Substitutions in a minibinder against an actinomycete SCP2 domain

The target is an SCP2 domain-containing protein from Actinomycetes.

Target sequence: MSIEMPKVRYLSAEYLAELEKRGPRMPARPGLHVEIQYHIKDVPDGEDIKYYFRIHDGRLTEARLGTLEKSMCSLTMSYKNSVKVTTGELRPLVGLMTGRVRPSGDLARLRSMVPTLETEEFKALSSEVHDMTEY

Starting minibinder: SELEELREEVKRAVRIFREFFPDGEDDEDDSPEMREVKRLTREYIRNPTEENMIALAEFLRARQ

Computed backbone of the complex, before any changes:
């Protein structure tokens, strides 16, 4: 029997803190620096949620609520679709092709992160955060 | 027009396809949904008829 972890609400400051905490476990990719702005729309009973990631040498160093003064690229999606992506119901690349995940800015920079998403290290940390998340 | 809206959806899909799938080949791990959207997109790129545009656009709308 595994010990049940305290739950964090999806896209809360606590949720993002759990992601940031695990960033050092991501595979190193020297020279890969990415700043990604997220904009989550159609939030149930709430305002849009904006948060951002900073990635340095392939590892997540910041995951914070707010807006980057200047980001390289951005992803916009509905709250419902963001949940589907996070839970694995909607594969990210399918979301991109169908317009459910809308990219802008430096698309090549977004593409550069795809190999990291395929790694066992990234899948493991994603699963840990997913298991403690209340949607 | 409705037809023009379909054209714009298809143009967006082609742009993303070319950026993220430059080789355009199937991946053995592709889901049936991904395999089908790639097939429809390739068909439209190869032969941009109104029929192929509509087929791709209708597939995209069913997933949104």
């Amino acid at each position: 029997m595994s010990i049940e972890m305290p739950k964090v609400r999806y896209l809360s400051a606590e949720y993002l803190a759990e992601l940031e905490k695990r960033g050092p476990r991501m595979p190193a990719r020297p020279g890969l620096h990415v700043e990604i702005q997220y904009h989550i729309k159609d939030v149930p009973d709430g305002e849009d949620i904006k948060y951002y990631f900073r990635i340095h040498d392939g590892r997540l160093t910041e995951a914070r609520l707010g807006t980057l003064e200047k980001s390289m690229c951005s992803l916009t999606m509905s709250y419902k679709n963001s949940v589907k992506v996070t839970t694995g119901e909607l594969r990210p690349l399918v979301g991109l092709m169908t317009g459910r995940v809308r990219p802008s800015g430096d698309l090549a920079r977004l593409r550069s992160m795809v190999p990291t998403l395929e790694t066992e290290e990234f899948k493991a940390l994603s699963s840990e955060v997913h298991d403690m998340t209340e949607y | 027009s409705e037809l023009e809206e379909l054209r714009e959806e298809v143009k967006r899909a082609v742009r993303i396809f070319r950026e993220f799938f430059p080789d355009g080949e199937d991946d053995e791990d592709d889901s049936p949904e991904m395999r089908e959207v790639k097939r429809l997109t390739r068909e439209y790129i190869r032969n941009p008829t109104e029929e192929n545009m509509i087929a791709l656009a209708e597939f995209l709308r069913a997933r949104q």

Every structure and binding effect described here is a computer prediction, not a measurement.

Trial 1 makes E33K and L60V in the starting binder, and predicted binding is essentially unchanged. K33 trades a salt bridge with target R100 for a nearby like charge, while V60 rests against target T98 as leucine did. The contacts don't explain why the charge reversal is tolerated. The starting design remains the current lead.

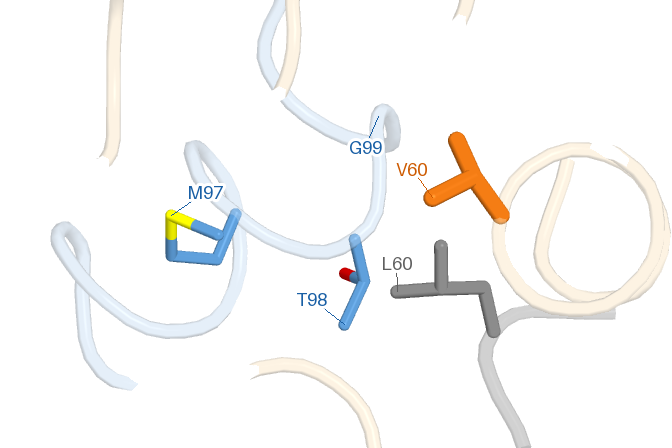
L60V near target M97, T98 and G99, with the old side chain gray, the new one orange and target residues blue. Dashes in these pictures mark polar contacts in a single prediction; the text follows the consensus of the predictions, so the two can differ.

Trial 2 combines I16V and F17P, and predicted affinity falls sharply. Both original residues, in the binder's first helix, lie against target M97, and I16 also reaches target L96 and P103. The variant cannot be placed reliably, so its contacts are unknown. Proline may disrupt the helix, though the smaller valine could contribute. Neither is kept.

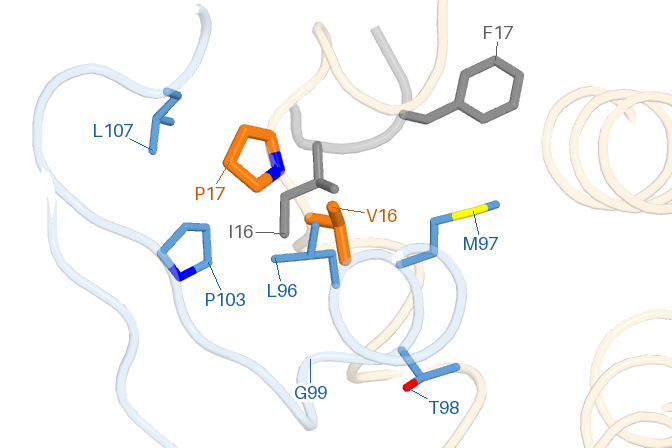
I16V and F17P beside target L96, M97 and P103.

With S31P and M34L, trial 3 outperforms the current lead by a wide margin in silico. Binder loop residue 31 goes from grazing target R91 to sitting against target V94. In the second helix, L34 keeps the contact with V94 and exchanges target L93 for M97. Better hydrophobic coverage and a stiffer loop are plausible reasons, but the two effects cannot be separated. This becomes the current lead.

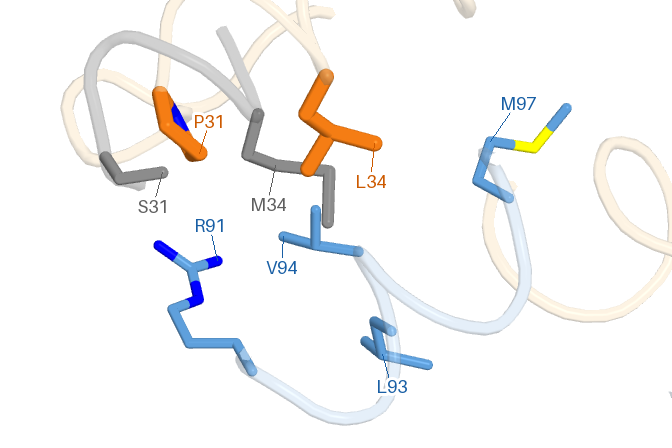
S31P and M34L with target R91, L93, V94 and M97.

Trial 4, F17W with D30Q, is expected to hurt considerably. W17 meets target M97 just as phenylalanine did, and Q30 loses a faint contact with target R91. Binder D29 also loses its backbone hydrogen bond to R91. The larger ring or the altered loop might be unsettling the fit, and both are dropped.

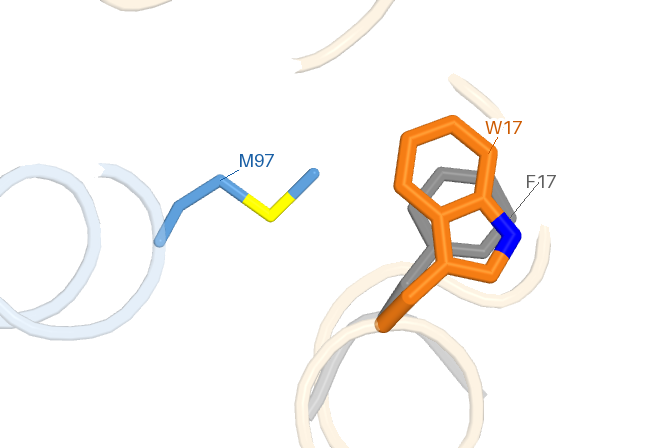
F17W next to target M97.

In trial 5, A13M and T41S reduce predicted binding. M13 makes fuller contact with target M97, but S41, lacking threonine's methyl group, only brushes it. Binder I16 also comes away from target L96 and M97, so the new contact may come at the expense of established ones. The current lead stays.

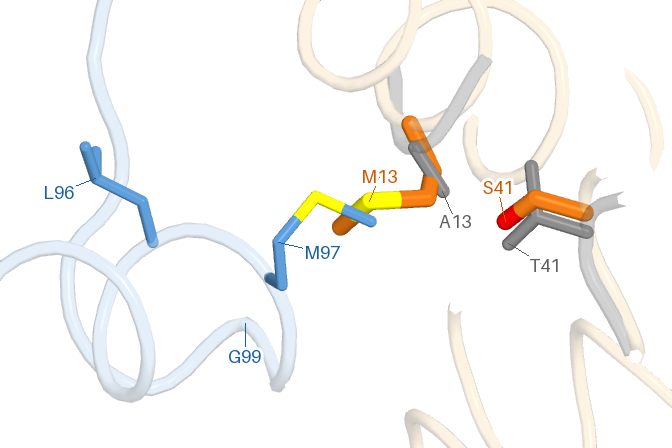
A13M and T41S around target L96, M97 and G99.

Trial 6 pairs A13R with R15E, leaving predicted affinity about level. R13 reaches target M97, and E15 lies against target L107 as arginine did. Binder R12 and R63 lose contact with target R102 and T98, respectively. Gains and losses may cancel, and the pair is not carried forward.

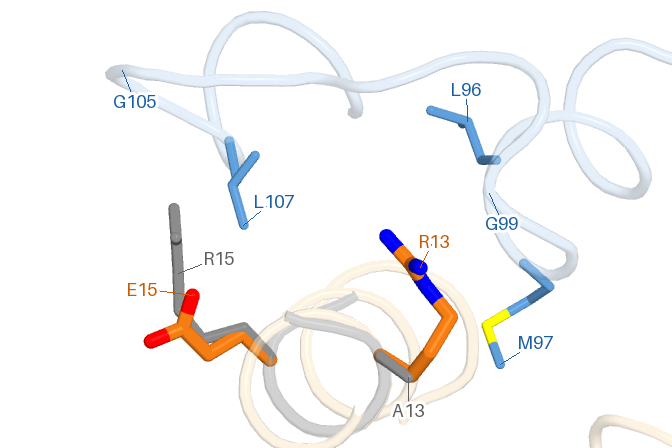
A13R and R15E near target M97 and L107.

Trial 7 tests R12E alone, and predicted binding is greatly reduced. R12, in the binder's first helix, lies against target R102 despite their like charges. Glutamate forms no salt bridge there and merely skims target P103, while binder I16 loses target M97. Arginine's close fit appears to matter more than charge complementarity, and it stays.

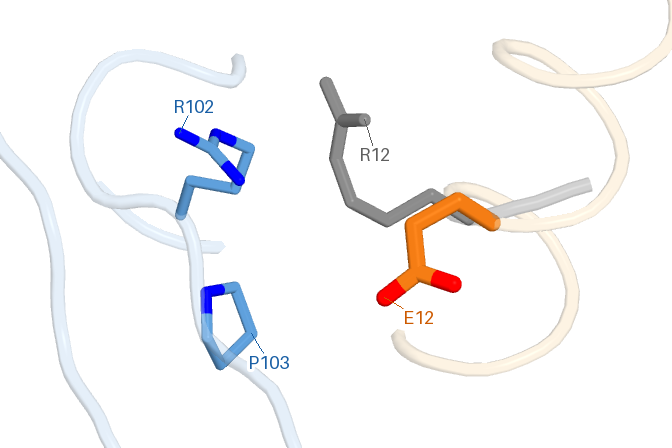
R12E beside target R102 and P103.

Trial 8 introduces K11E and R63Q, and predicted affinity rises. Binder position 11 has no consistent target contact either way. In the third helix, Q63 keeps the contact with target T98 while removing a positive charge near target R100. Less repulsion is a reasonable explanation, although K11E may contribute. Both enter the current lead, even though binder R15 loosens from target L107.

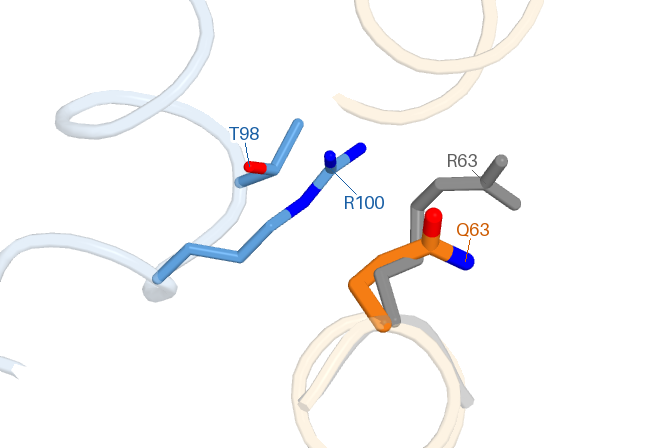
R63Q with target T98 and R100.

The R12K and L34P variant of trial 9 underperforms badly in silico. K12 fails to hold the contact with target R102, and P34 meets target R91 instead of M97. Binder E19 and F20 also shed contacts, suggesting a shifted pose. Proline may distort the second helix, but lysine could share the responsibility. Both are discarded.

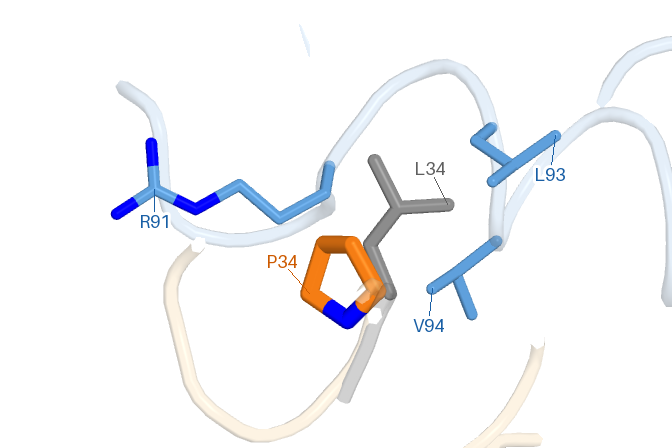
L34P near target R91, L93 and V94, with the old binder overlaid on the new pose.

Trial 10, R12A on its own, lowers predicted affinity. Alanine removes the like charge near target R102, but also the contact with it. Alongside the glutamate and lysine variants, this suggests that arginine's long chain and flat guanidinium group are useful here. R12 is retained.

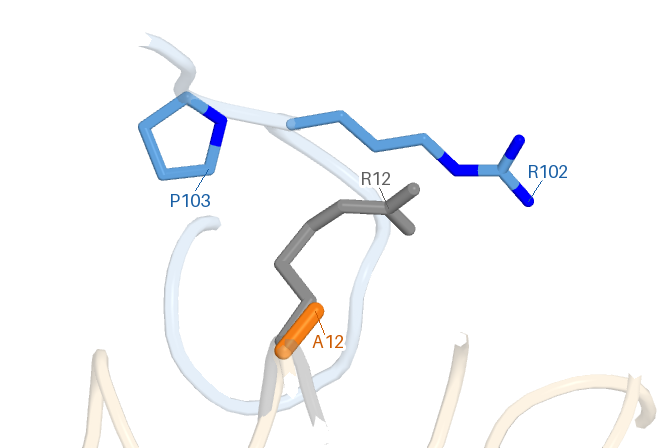
R12A beside target R102 and P103.

In trial 11, R15E and P31D are expected to hurt a great deal. E15 moves closer to target L107, and D31 gives up target V94 for a salt bridge with target R91. The binder loses R12's contact with R102, D29's hydrogen bond to R91 and T41's contact with M97. Since R15E was tolerated in trial 6, losing proline is the likelier cause, though it is not isolated. The current lead is unchanged.

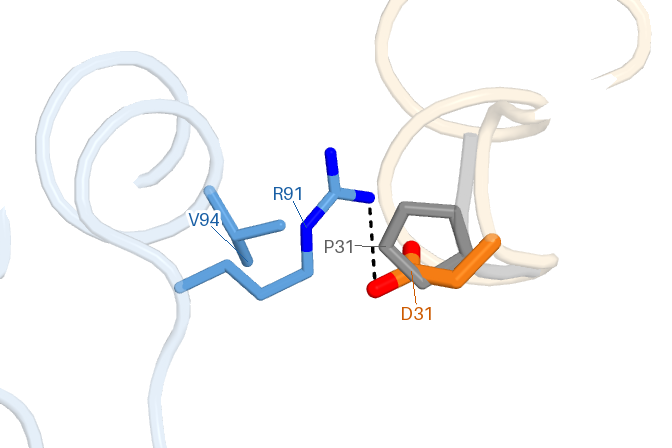
P31D with target R91 and V94, with the old binder overlaid on the new pose.

Trial 12 makes only E33R, and predicted binding drops steeply. In the current lead, E33 lies against target V94 and T98 and forms a salt bridge with target R100. Arginine loses all of this and puts a like charge near R100. E33K was tolerated in trial 1, but in a different background and alongside L60V, so charge alone may not explain the drop. Glutamate stays.

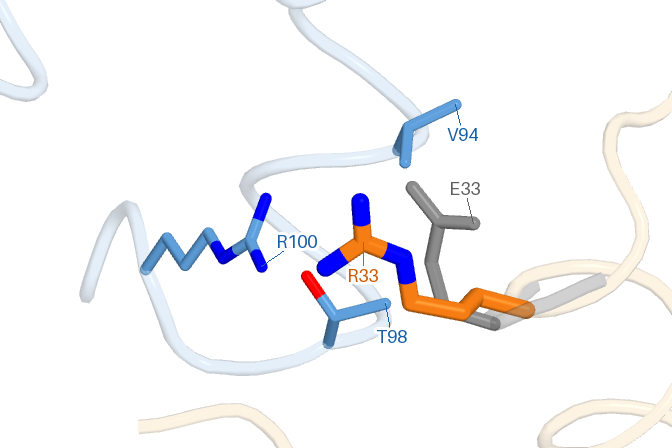
E33R among target V94, T98 and R100.

Trial 13 brings I16V together with D30V, and predicted affinity falls a long way. V16 still touches target L96, M97 and P103, while V30 loses aspartate's slight contact with target R91. The binder loop rearranges, with D29 losing its hydrogen bond to R91 and P31 leaving target V94 for R91. That echoes the lost hydrogen bond with D30Q, hinting that D30 supports the loop, but the smaller V16 may also cost something. Neither is adopted.

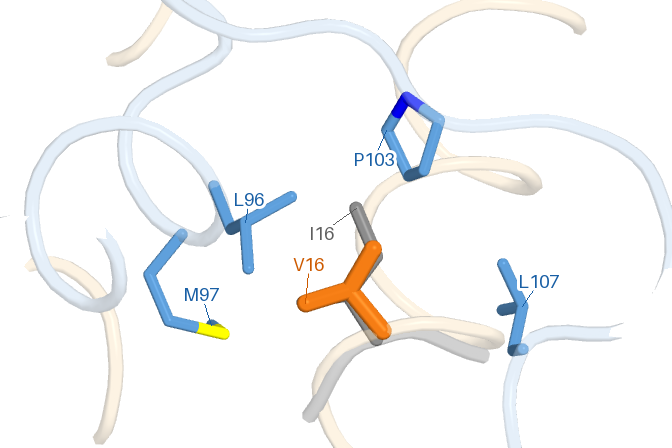
I16V beside target L96, M97, P103 and L107.

For trial 14, A13K and F20M, predicted binding is much reduced. K13 reaches target M97, but M20 keeps only target R111, abandoning the L93, L96 and L110 that phenylalanine covered. Binder R12 and I16 lose contacts too. As position 13 tolerated arginine in trial 6, the missing aromatic ring is the stronger suspect. The current lead holds.

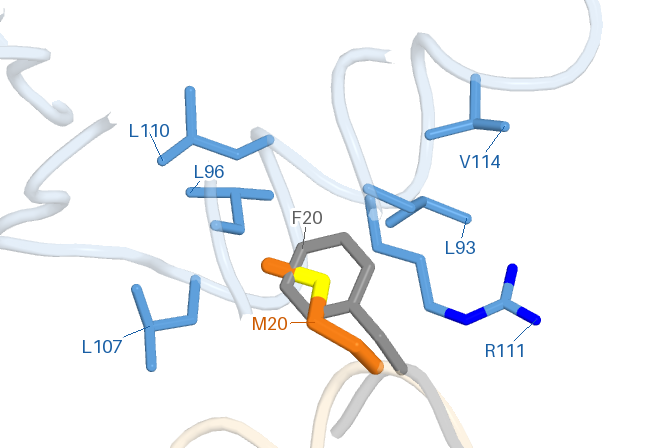
F20M among target L93, L96, L110 and R111.

Trial 15 makes L60R alone, which is expected to help. R60, in the binder's third helix, keeps the contact with target T98 and adds hydrogen bonding to the backbone of target L96 and M97. Binder Q64 gains contact with target G99 and R100, while T41 loses M97. Arginine probably suits the backbone carbonyls at this helix end, which leucine and valine side chains cannot hydrogen bond to. This is the new current lead.

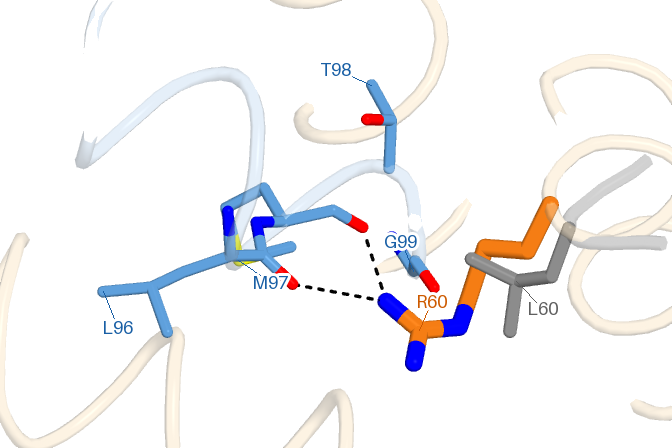
L60R with target L96, M97, T98 and G99.

With R60K, trial 16 underperforms in silico. Lysine loses the backbone hydrogen bonds and only grazes target M97, T98 and G99, and binder Q64 loses its new contacts. The charge is the same, so arginine's reach and hydrogen bonding geometry seem to be what count. R60 is kept.

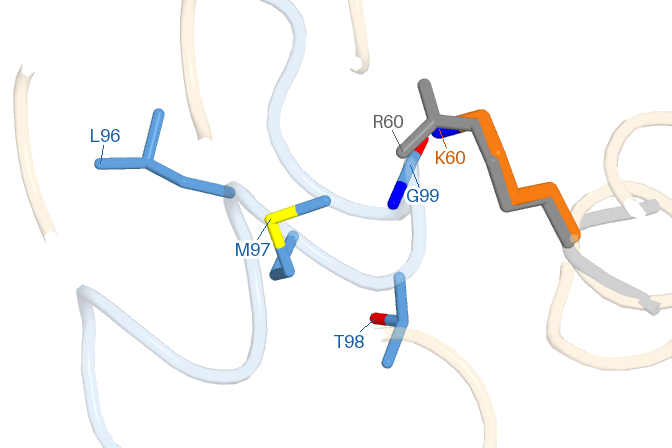
R60K with target L96, M97, T98 and G99.

Trial 17 combines R15W and F20Q, and predicted affinity falls heavily. W15 spreads over target P103, S104, G105 and L107, but Q20 loses target L96, L110 and V114, and binder E19 loses its salt bridge with target R111. As with F20M, leaving this hydrophobic patch uncovered probably outweighs gains elsewhere. Neither is carried forward.

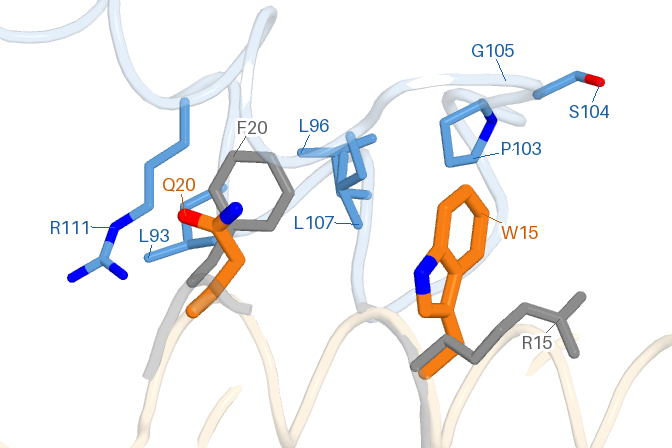
R15W and F20Q near target L93, L96, P103, L107 and R111.

The best design overall comes from trial 15 and carries K11E, S31P, M34L, L60R and R63Q. Its predicted binding is far better than the starting design's, with a confidently modelled interface.

Final minibinder: SELEELREEVERAVRIFREFFPDGEDDEDDPPELREVKRLTREYIRNPTEENMIALAEFRRAQQ

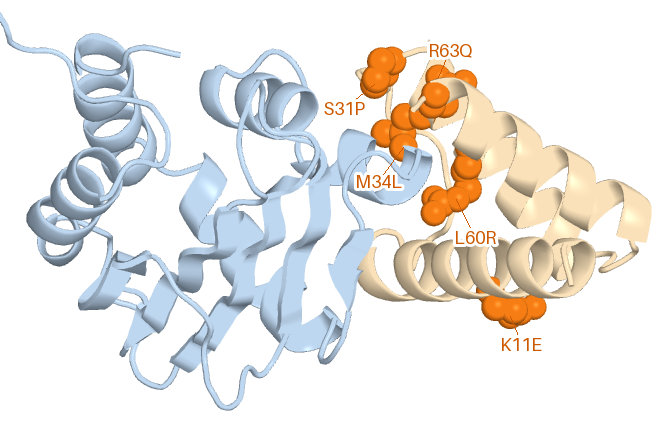
The final complex, with the target pale blue, the binder pale orange and the substituted side chains as orange spheres.

The predictions favor a binder that covers the target's hydrophobic surface around L93, V94, L96 and M97. Binder I16, F17, F21 and V37 supply nonpolar side chains around M97, the aromatic F20 extends coverage to target L110 and V114, and P31 and L34 sit over target V94. Around that core, the preferred binder residues are glutamates at 19 and 33 facing target R111 and R100, arginine at 12 against target R102, arginine at 60 bonding to the target backbone, and probably a neutral residue at 63.

The predictions argue against replacing either of those arginines, even with lysine, and against arginine at 33. From paired substitutions, they more tentatively disfavor proline at 17 or 34, valine at 16, losing the ring at 20, and disturbing the loop at 29 to 31. A new contact or salt bridge is not expected to help when it displaces the ones that already carry the interface.